Researcher: The target is a DUF1542 domain-containing protein from Staphylococcus saccharolyticus, and the binder is a nanobody.

Target sequence: MKIISPSTTNKVAHNLTAKVEIILADDSKIIVNVPVNVVEKELQVAKEDAIKEINKVAHQKLEEIDNRKDLTSEQKAIAKAEVQHLQHQAIKKINSANTVSEVEKQQIKNNDEIHNFDYKQFILDKTKKDNKAEEAINS

Starting nanobody: QVQLVESGGGLVQPGRSLRLSCAASGYDLGDYLSAWYRQAPGKQRELVASILYDGRTLYADSVKGRFTISRDNGKNTVYLQMNSLKPEDTAVYYCNVAGNNYWGQGTQVTVSS

Here is the predicted structure of the unmutated complex.
């Protein structure tokens, strides 16, 4: 028995079927269409694995920020909140994906965004915006 | 290590409210993203709500305006207030510290006439 036409690479529809070739003892064969829950499990597993990686990178970045001795508690709070915002958005995008390929693309893109997040620049930019808003009110 | 205990689920009529709790131990709330997920039978687990380190809250579109996530740092507990419940809210609800792979056992919410 061998599987000749599985639909495991097309993750758009939930009710995909696989064509299964069954080779009988006399070398004749039959082809049957089998409903396959494998497609949904593969996508679900891919999403869970991708989210685990996003969570790992986010946690590492949060620890990195916490370990900075050159940041105040307020500056750390600003940076950590933005990491968690990026993490939330990454998870949302992964959960919205309809194919394993899209899950993988979103994982890579968002992993890189969190990993390369420049929190010191983010703190500076937010401080400048807050100071400019305060100056506009007081001037 | 990290342990999560969800509670507060039950069977309720449409239009009613429930409050879920997630008691956490073995970590500080600020070390991880605090979030609620749900999974209905035959569906994918979905992110429902998150509360960020600075207290900002984010919601799935399907629950926005009806659900409120909150936390009590003194009790190391995250809550989900669920108002105006609908049959489509029926699911197992999971608290997750989304910076890691720790999941609680979940709490069943069933909304039915």
């Amino acid at each position: 028995m061998k599987i000749i036409s599985p639909s495991t690479t097309n993750k758009v529809a939930h009710n995909l079927t696989a064509k299964v070739e069954i080779i009988l003892a006399d070398d004749s064969k039959i082809i049957v269409n089998v409903p396959v829950n494998v497609v949904e499990k593969e996508l679900q597993v891919a999403k869970e694995d991708a989210i685990k990686e996003i969570n790992k990178v986010a946690h590492q970045k949060l620890e990195e920020i916490d370990n900075r001795k050159d940041l105040t508690s307020e500056q750390k709070a600003i940076a950590k909140a933005e990491v968690q915002h990026l993490q939330h958005q990454a998870i949302k995008k992964i959960n919205s994906a309809n194919t394993v390929s899209e899950v993988e693309k979103q994982q890579i893109k968002n992993n890189d965004e969190i990993h390369n997040f420049d929190y010191k620049q983010f703190i500076l930019d937010k401080t400048k915006k807050d100071n400019k808003a305060e100056e506009a009110i007081n001037s | 290590q990290v342990q999560l205990v969800e509670s507060g689920g039950g069977l309720v009529q449409p239009g009613r409210s429930l409050r879920l709790s997630c008691a956490a131990s073995g970590y500080d709330l600020g070390d991880y993203l605090s979030a609620w997920y749900r999974q209905a039978p035959g569906k994918q687990r979905e992110l429902v709500a998150s509360i960020l380190y600075d207290g900002r809250t984010l919601y799935a579109d399907s629950v926005k305006g009806r659900f409120t996530i909150s936390r009590d740092n003194g009790k190391n507990t995250v809550y989900l207030q669920m108002n105006s419940l609908k049959p489509e809210d029926t699911a197992v609800y999971y608290c997750n510290v989304a910076g890691n792979n720790y999941w609680g056992q979940g709490t069943q919410v069933t909304v039915s006439s």

Where is the site?

Modeller: On a helical surface running from target Q44 to N95, met by the nanobody's CDR loops and part of its framework. Numbering is sequential along each chain, not an antibody scheme. All structures and outcomes here are computed predictions, not assay results.

Researcher: With the starting design as the baseline, would L33V+L52Y raise or lower binding?

Modeller: Neither; predicted binding is about the same, so the baseline stays. In CDR1, L33 rests against target Q84, Q87 and H88, whereas valine meets target A81. In CDR2, L52 lies on target Q84 and H85, and tyrosine keeps only Q84. The pose changes, so these are not like-for-like replacements.

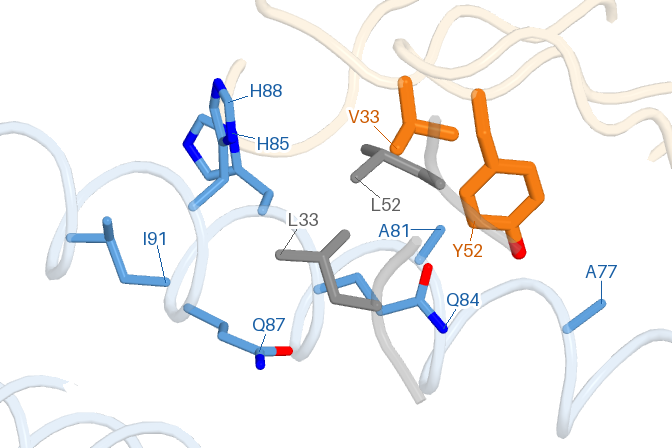
L33V+L52Y near target A81, Q84, H85 and H88, with old side chains gray, new ones orange and target residues blue. The close-ups each come from a single predicted structure, whose polar contacts are dashed; the text goes by what most predictions agree on, which may be fewer bonds.

Researcher: Should I worry about L58Q?

Modeller: Yes, binding is predicted to worsen sharply. L58 in CDR2 sits against target H85 and H88, and with glutamine no reliable pose emerges. A polar amide probably covers those rings less well than leucine.

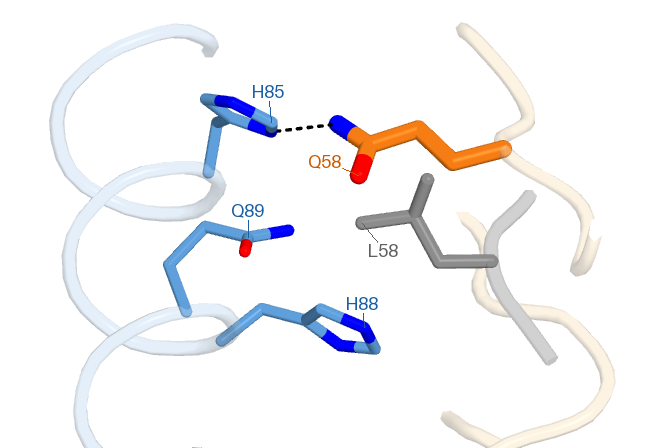
L58Q beside target H85, H88 and Q89.

Researcher: Say whether Y32S+L33M raises binding.

Modeller: It doesn't; predicted binding falls. Y32 in CDR1 leans on target H59 and makes a backbone hydrogen bond to target Q84, which serine only grazes. M33 gains a backbone bond to Q84 and lies against target Q84 and Q87, but loses H88. Either lost histidine contact could matter.

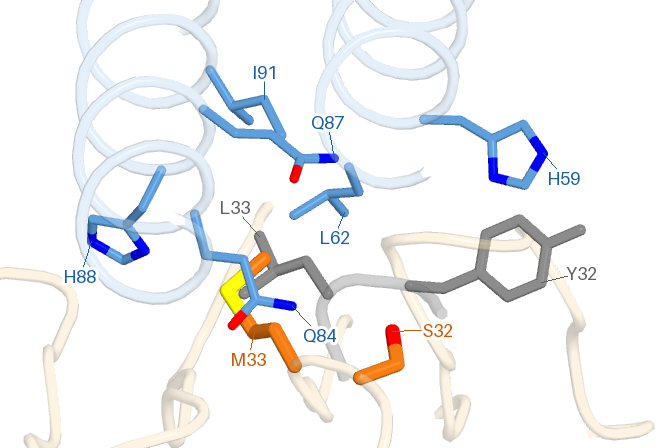
Y32S+L33M with target H59, Q84, Q87 and H88.

Researcher: How would N100E change engagement with the target?

Modeller: It strengthens predicted engagement and joins the baseline. Neither residue at this CDR3 position holds a steady target contact, and neighbouring N101 loses its packing against target K52. The contacts don't explain the gain.

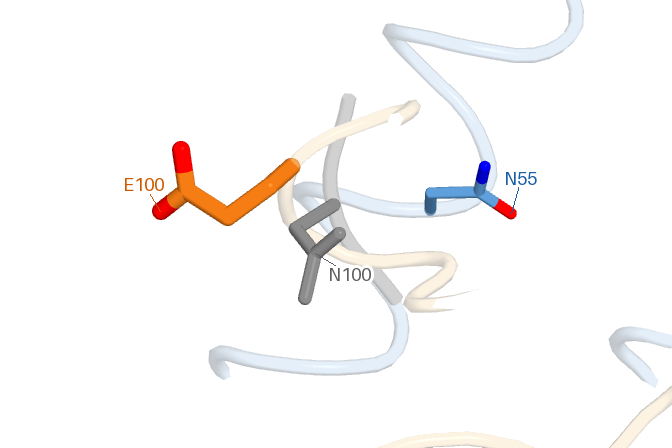
N100E near target N55.

Researcher: Against that baseline, would L33E+L52E raise or lower binding?

Modeller: Lower it greatly, most likely. The leucines cover target Q84, H85, Q87 and H88, and the variant has no dependable pose. Burying carboxylates there is probably costly, though this round cannot separate the edits.

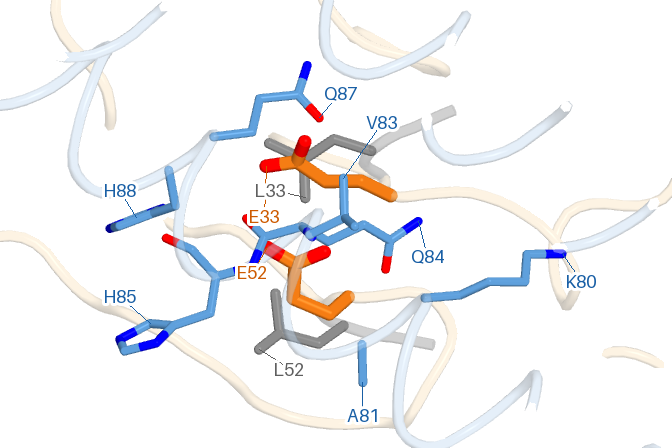
L33E+L52E overlaid on the baseline pose, with target Q84, H85, Q87 and H88.

Researcher: Is R56W+A98D cause for concern?

Modeller: Yes, binding is predicted to be far weaker, with no trustworthy pose. R56 in CDR2 forms a salt bridge with target E82, which tryptophan cannot replace. A98 in CDR3 has a backbone hydrogen bond to target N55, which aspartate might disturb.

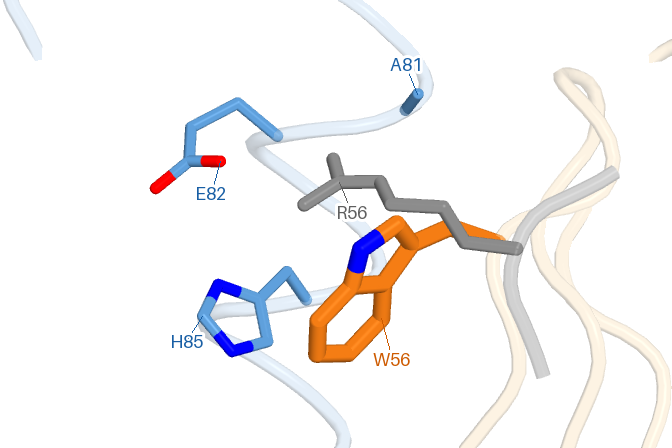
R56W overlaid on the baseline pose, with target A81, E82 and H85.

Researcher: Does L52G raise binding?

Modeller: It doesn't; modelled binding drops steeply, leaving the pose uncertain. Glycine removes the side chain lying on target Q84 and H85, suggesting that this packing helps anchor CDR2.

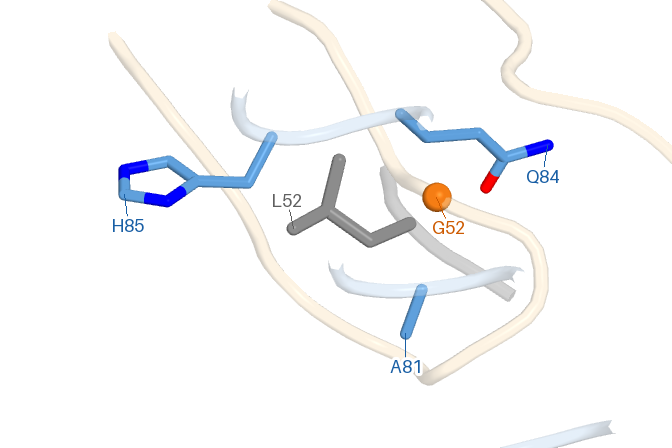
L52G on the baseline pose, beside target A81, Q84 and H85.

Researcher: What would L58F do to engagement?

Modeller: It greatly weakens predicted engagement. In this baseline leucine rests on target H88, while phenylalanine reaches H85 too. Elsewhere, binder N101 regains target K52 and binder D31 no longer sits near the like-charged target D66, but framework Q44 and L47 lose packing against target K47 and H88, respectively. The larger ring may shift the whole nanobody.

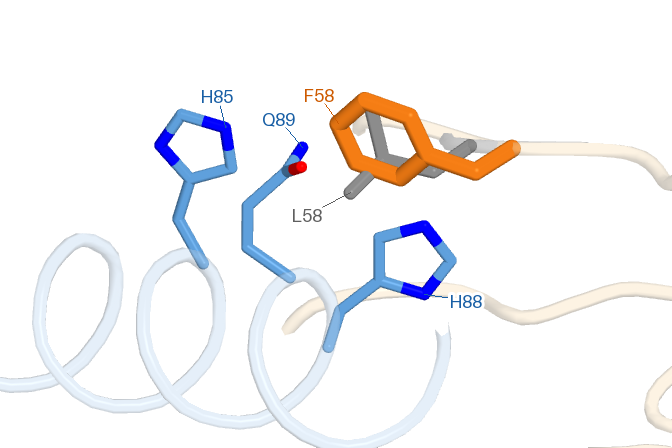
L58F beside target H85, H88 and Q89.

Researcher: Would D31N+N101Q be expected to raise or lower binding?

Modeller: Raise it, most likely, and both edits enter the baseline. In CDR1, N31 keeps the backbone hydrogen bond to target H59 while removing a negative charge near target D66. Position 101 in CDR3 has no stable contact before or after. Framework D61 gains a salt bridge with target K92, although binder D28 now approaches D66. Eased repulsion is plausible, but neither edit can be credited alone.

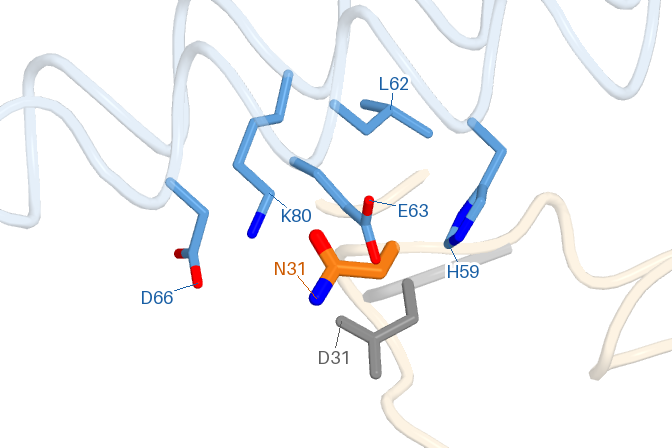
D31N near target H59, E63 and D66.

Researcher: Should I be uneasy about N31D+R56E?

Modeller: Yes, predicted binding is much worse, without a settled pose. The binder regains an acid where N31 bonds to target H59, near D66, and its salt bridge partner for target E82 becomes an acid too. Repulsion could act at either place.

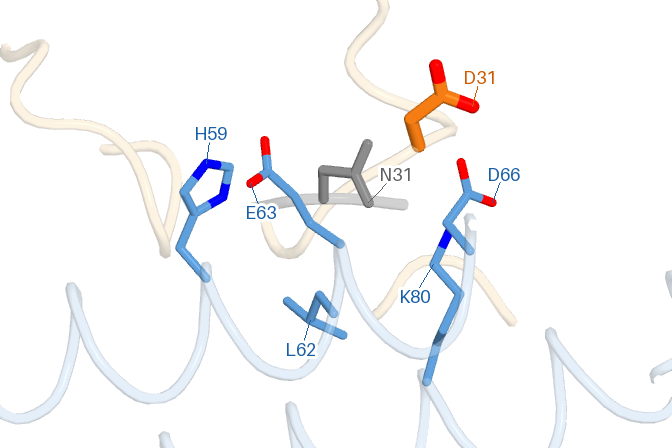
N31D on the baseline pose, near target H59, E63 and D66.

Researcher: Tell me whether S50G raises binding.

Modeller: It doesn't; computed binding falls heavily, and the nanobody cannot be placed reliably. S50 in CDR2 nestles against target H88 and hydrogen bonds to it. Glycine lacks the hydroxyl and may also loosen the backbone.

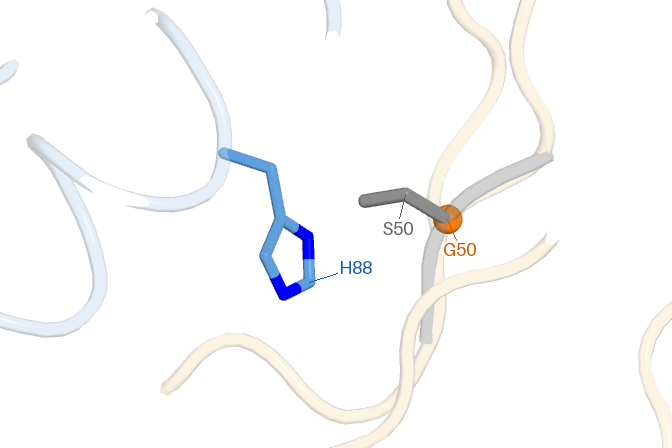
S50G on the baseline pose, beside target H88.

Researcher: How would D54E affect engagement?

Modeller: It weakens modelled engagement severely, with no convincing pose. D54 in CDR2 fits against target A81. The charge is unchanged, so the extra length may fit poorly or upset the loop's turn.

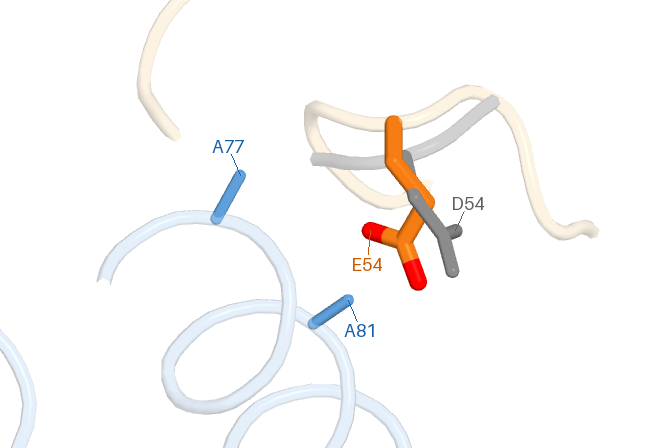
D54E on the baseline pose, near target A77 and A81.

Researcher: Would L29G move binding up or down?

Modeller: Far down, most likely. L29 in CDR1 only brushes target Q84, and glycine makes no lasting contact. Binder D28 leaves target D66, but the binder also loses N31's bond to target H59 and D61's bridge to target K92. Leucine probably supports the loop's shape.

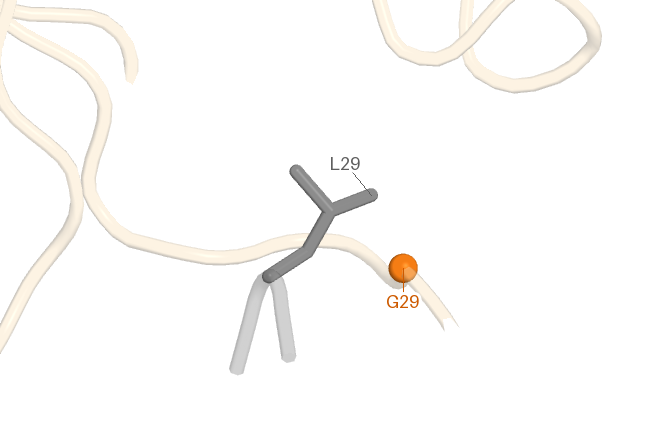
L29G, with the baseline binder overlaid on the new pose.

Researcher: Need I worry about L33F?

Modeller: Yes, a large loss is predicted, and the pose is unresolved. L33 now lies against target Q84 and Q87, where a rigid aromatic ring may be too bulky.

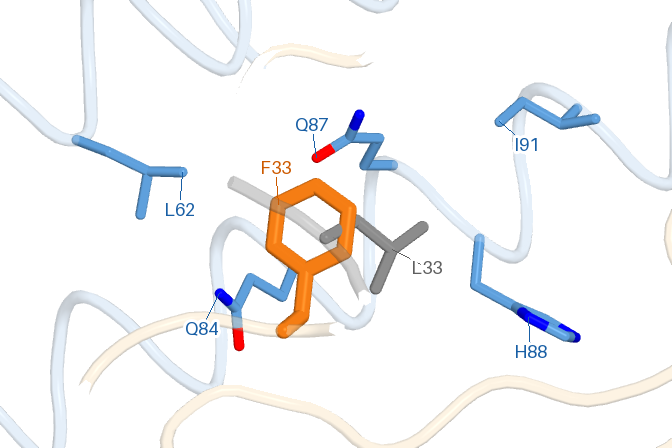
L33F on the baseline pose, with target Q84, Q87 and H88.

Researcher: Does R56P+E100N improve binding?

Modeller: It doesn't; predicted binding is far lower, with no credible pose. Proline removes the salt bridge to target E82 and may distort CDR2. In this baseline E100 touches target K52 and hydrogen bonds to target N55, which the shorter, neutral asparagine may do less well. Either edit could be responsible.

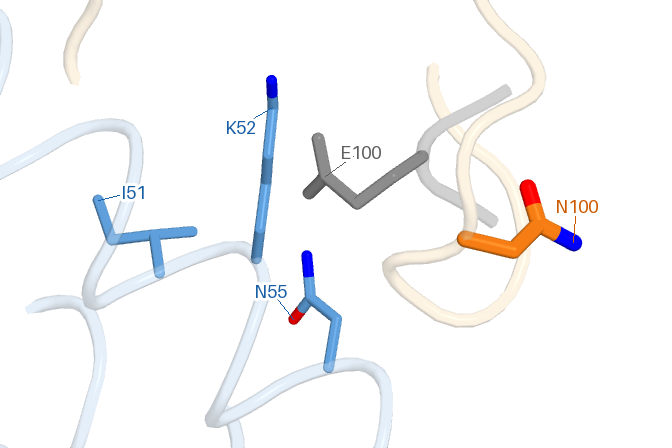
E100N on the baseline pose, near target I51, K52 and N55.

Researcher: How would Y59F change engagement?

Modeller: It weakens predicted engagement. Both rings at this CDR2 position only skim target H88 and K92, so the contacts don't show why the hydroxyl matters.

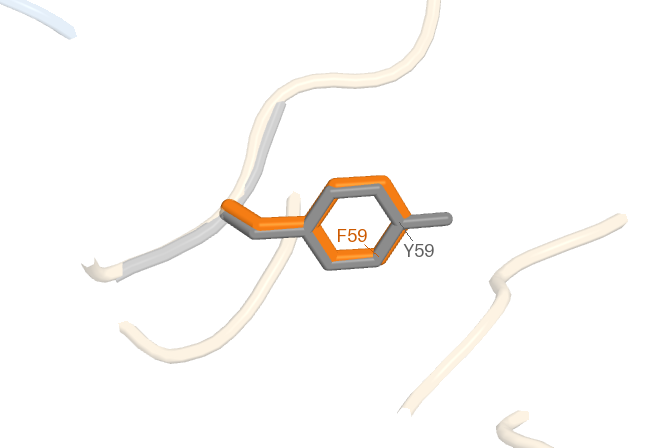
Y59F in close-up.

Researcher: Would G30N+Y59I raise or lower binding?

Modeller: Lower it a great deal, most likely, with no clear pose. G30 in CDR1 makes a backbone hydrogen bond to target K80, perhaps using a geometry that favors glycine. Isoleucine also removes the ring and hydroxyl near target H88 and K92, so both edits may contribute.

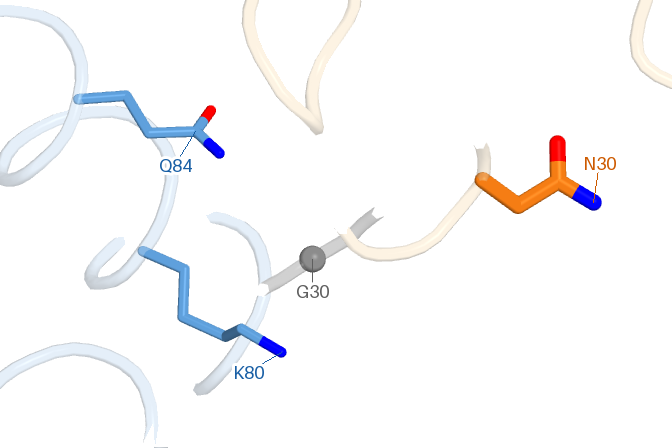
G30N on the baseline pose, near target K80 and Q84.

Researcher: Should Y32W+S50G concern me?

Modeller: Yes, binding is expected to fall sharply, and the pose is doubtful. Tryptophan enlarges a residue that contacts target H59 and Q84, while glycine removes the side chain meeting target H88. S50G alone already brings a large predicted loss, so tryptophan's effect is unknown.

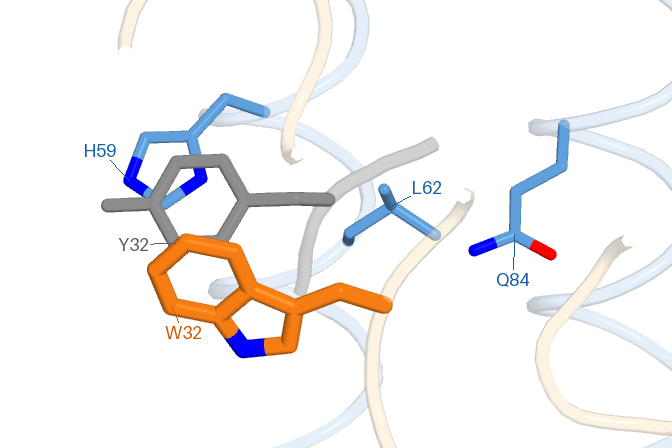
Y32W on the baseline pose, with target H59, L62 and Q84.

Researcher: Which design comes out best?

Modeller: The one carrying D31N+N100E+N101Q. It is predicted to bind far better than the start, with a confidently modelled interface.

Final sequence: QVQLVESGGGLVQPGRSLRLSCAASGYDLGNYLSAWYRQAPGKQRELVASILYDGRTLYADSVKGRFTISRDNGKNTVYLQMNSLKPEDTAVYYCNVAGEQYWGQGTQVTVSS

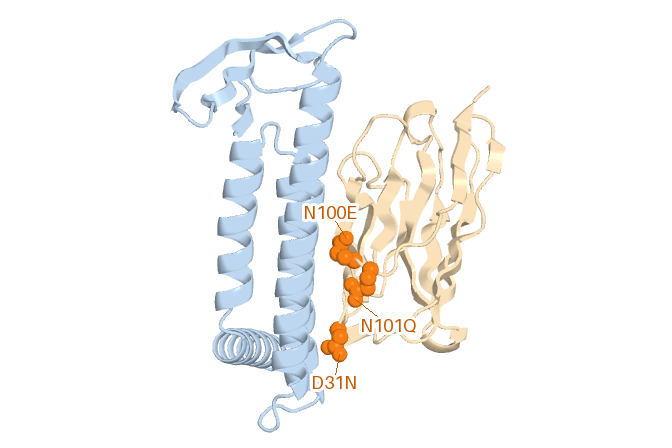
The final complex, with the target pale blue, the binder pale orange and the side chains of D31N+N100E+N101Q as orange spheres.

Researcher: What does this target want from a binder?

Modeller: The predictions favor leucines at binder positions 33, 52 and 58 against target Q84, H85, Q87 and H88, with binder S50 hydrogen bonding to H88. Nearby, binder Y53 and the short D54 cover target A81. In CDR1, G30, N31 and Y32 make backbone bonds to target K80, H59 and Q84, probably supported by binder L29. Framework Q44, R45 and L47 extend the interface to target K47, I91 and N95, though no edit probes them.

Around that core, the predictions favor complementary charge: binder R56 opposite target E82, D61 opposite target K92, E100 by target K52 and N55, and a neutral residue 31 near target D66. They disfavor acids facing acids, polar or charged replacements for the core leucines, phenylalanine at binder positions 33, 58 or 59, a longer acid at 54, and glycine at 29, 50 or 52.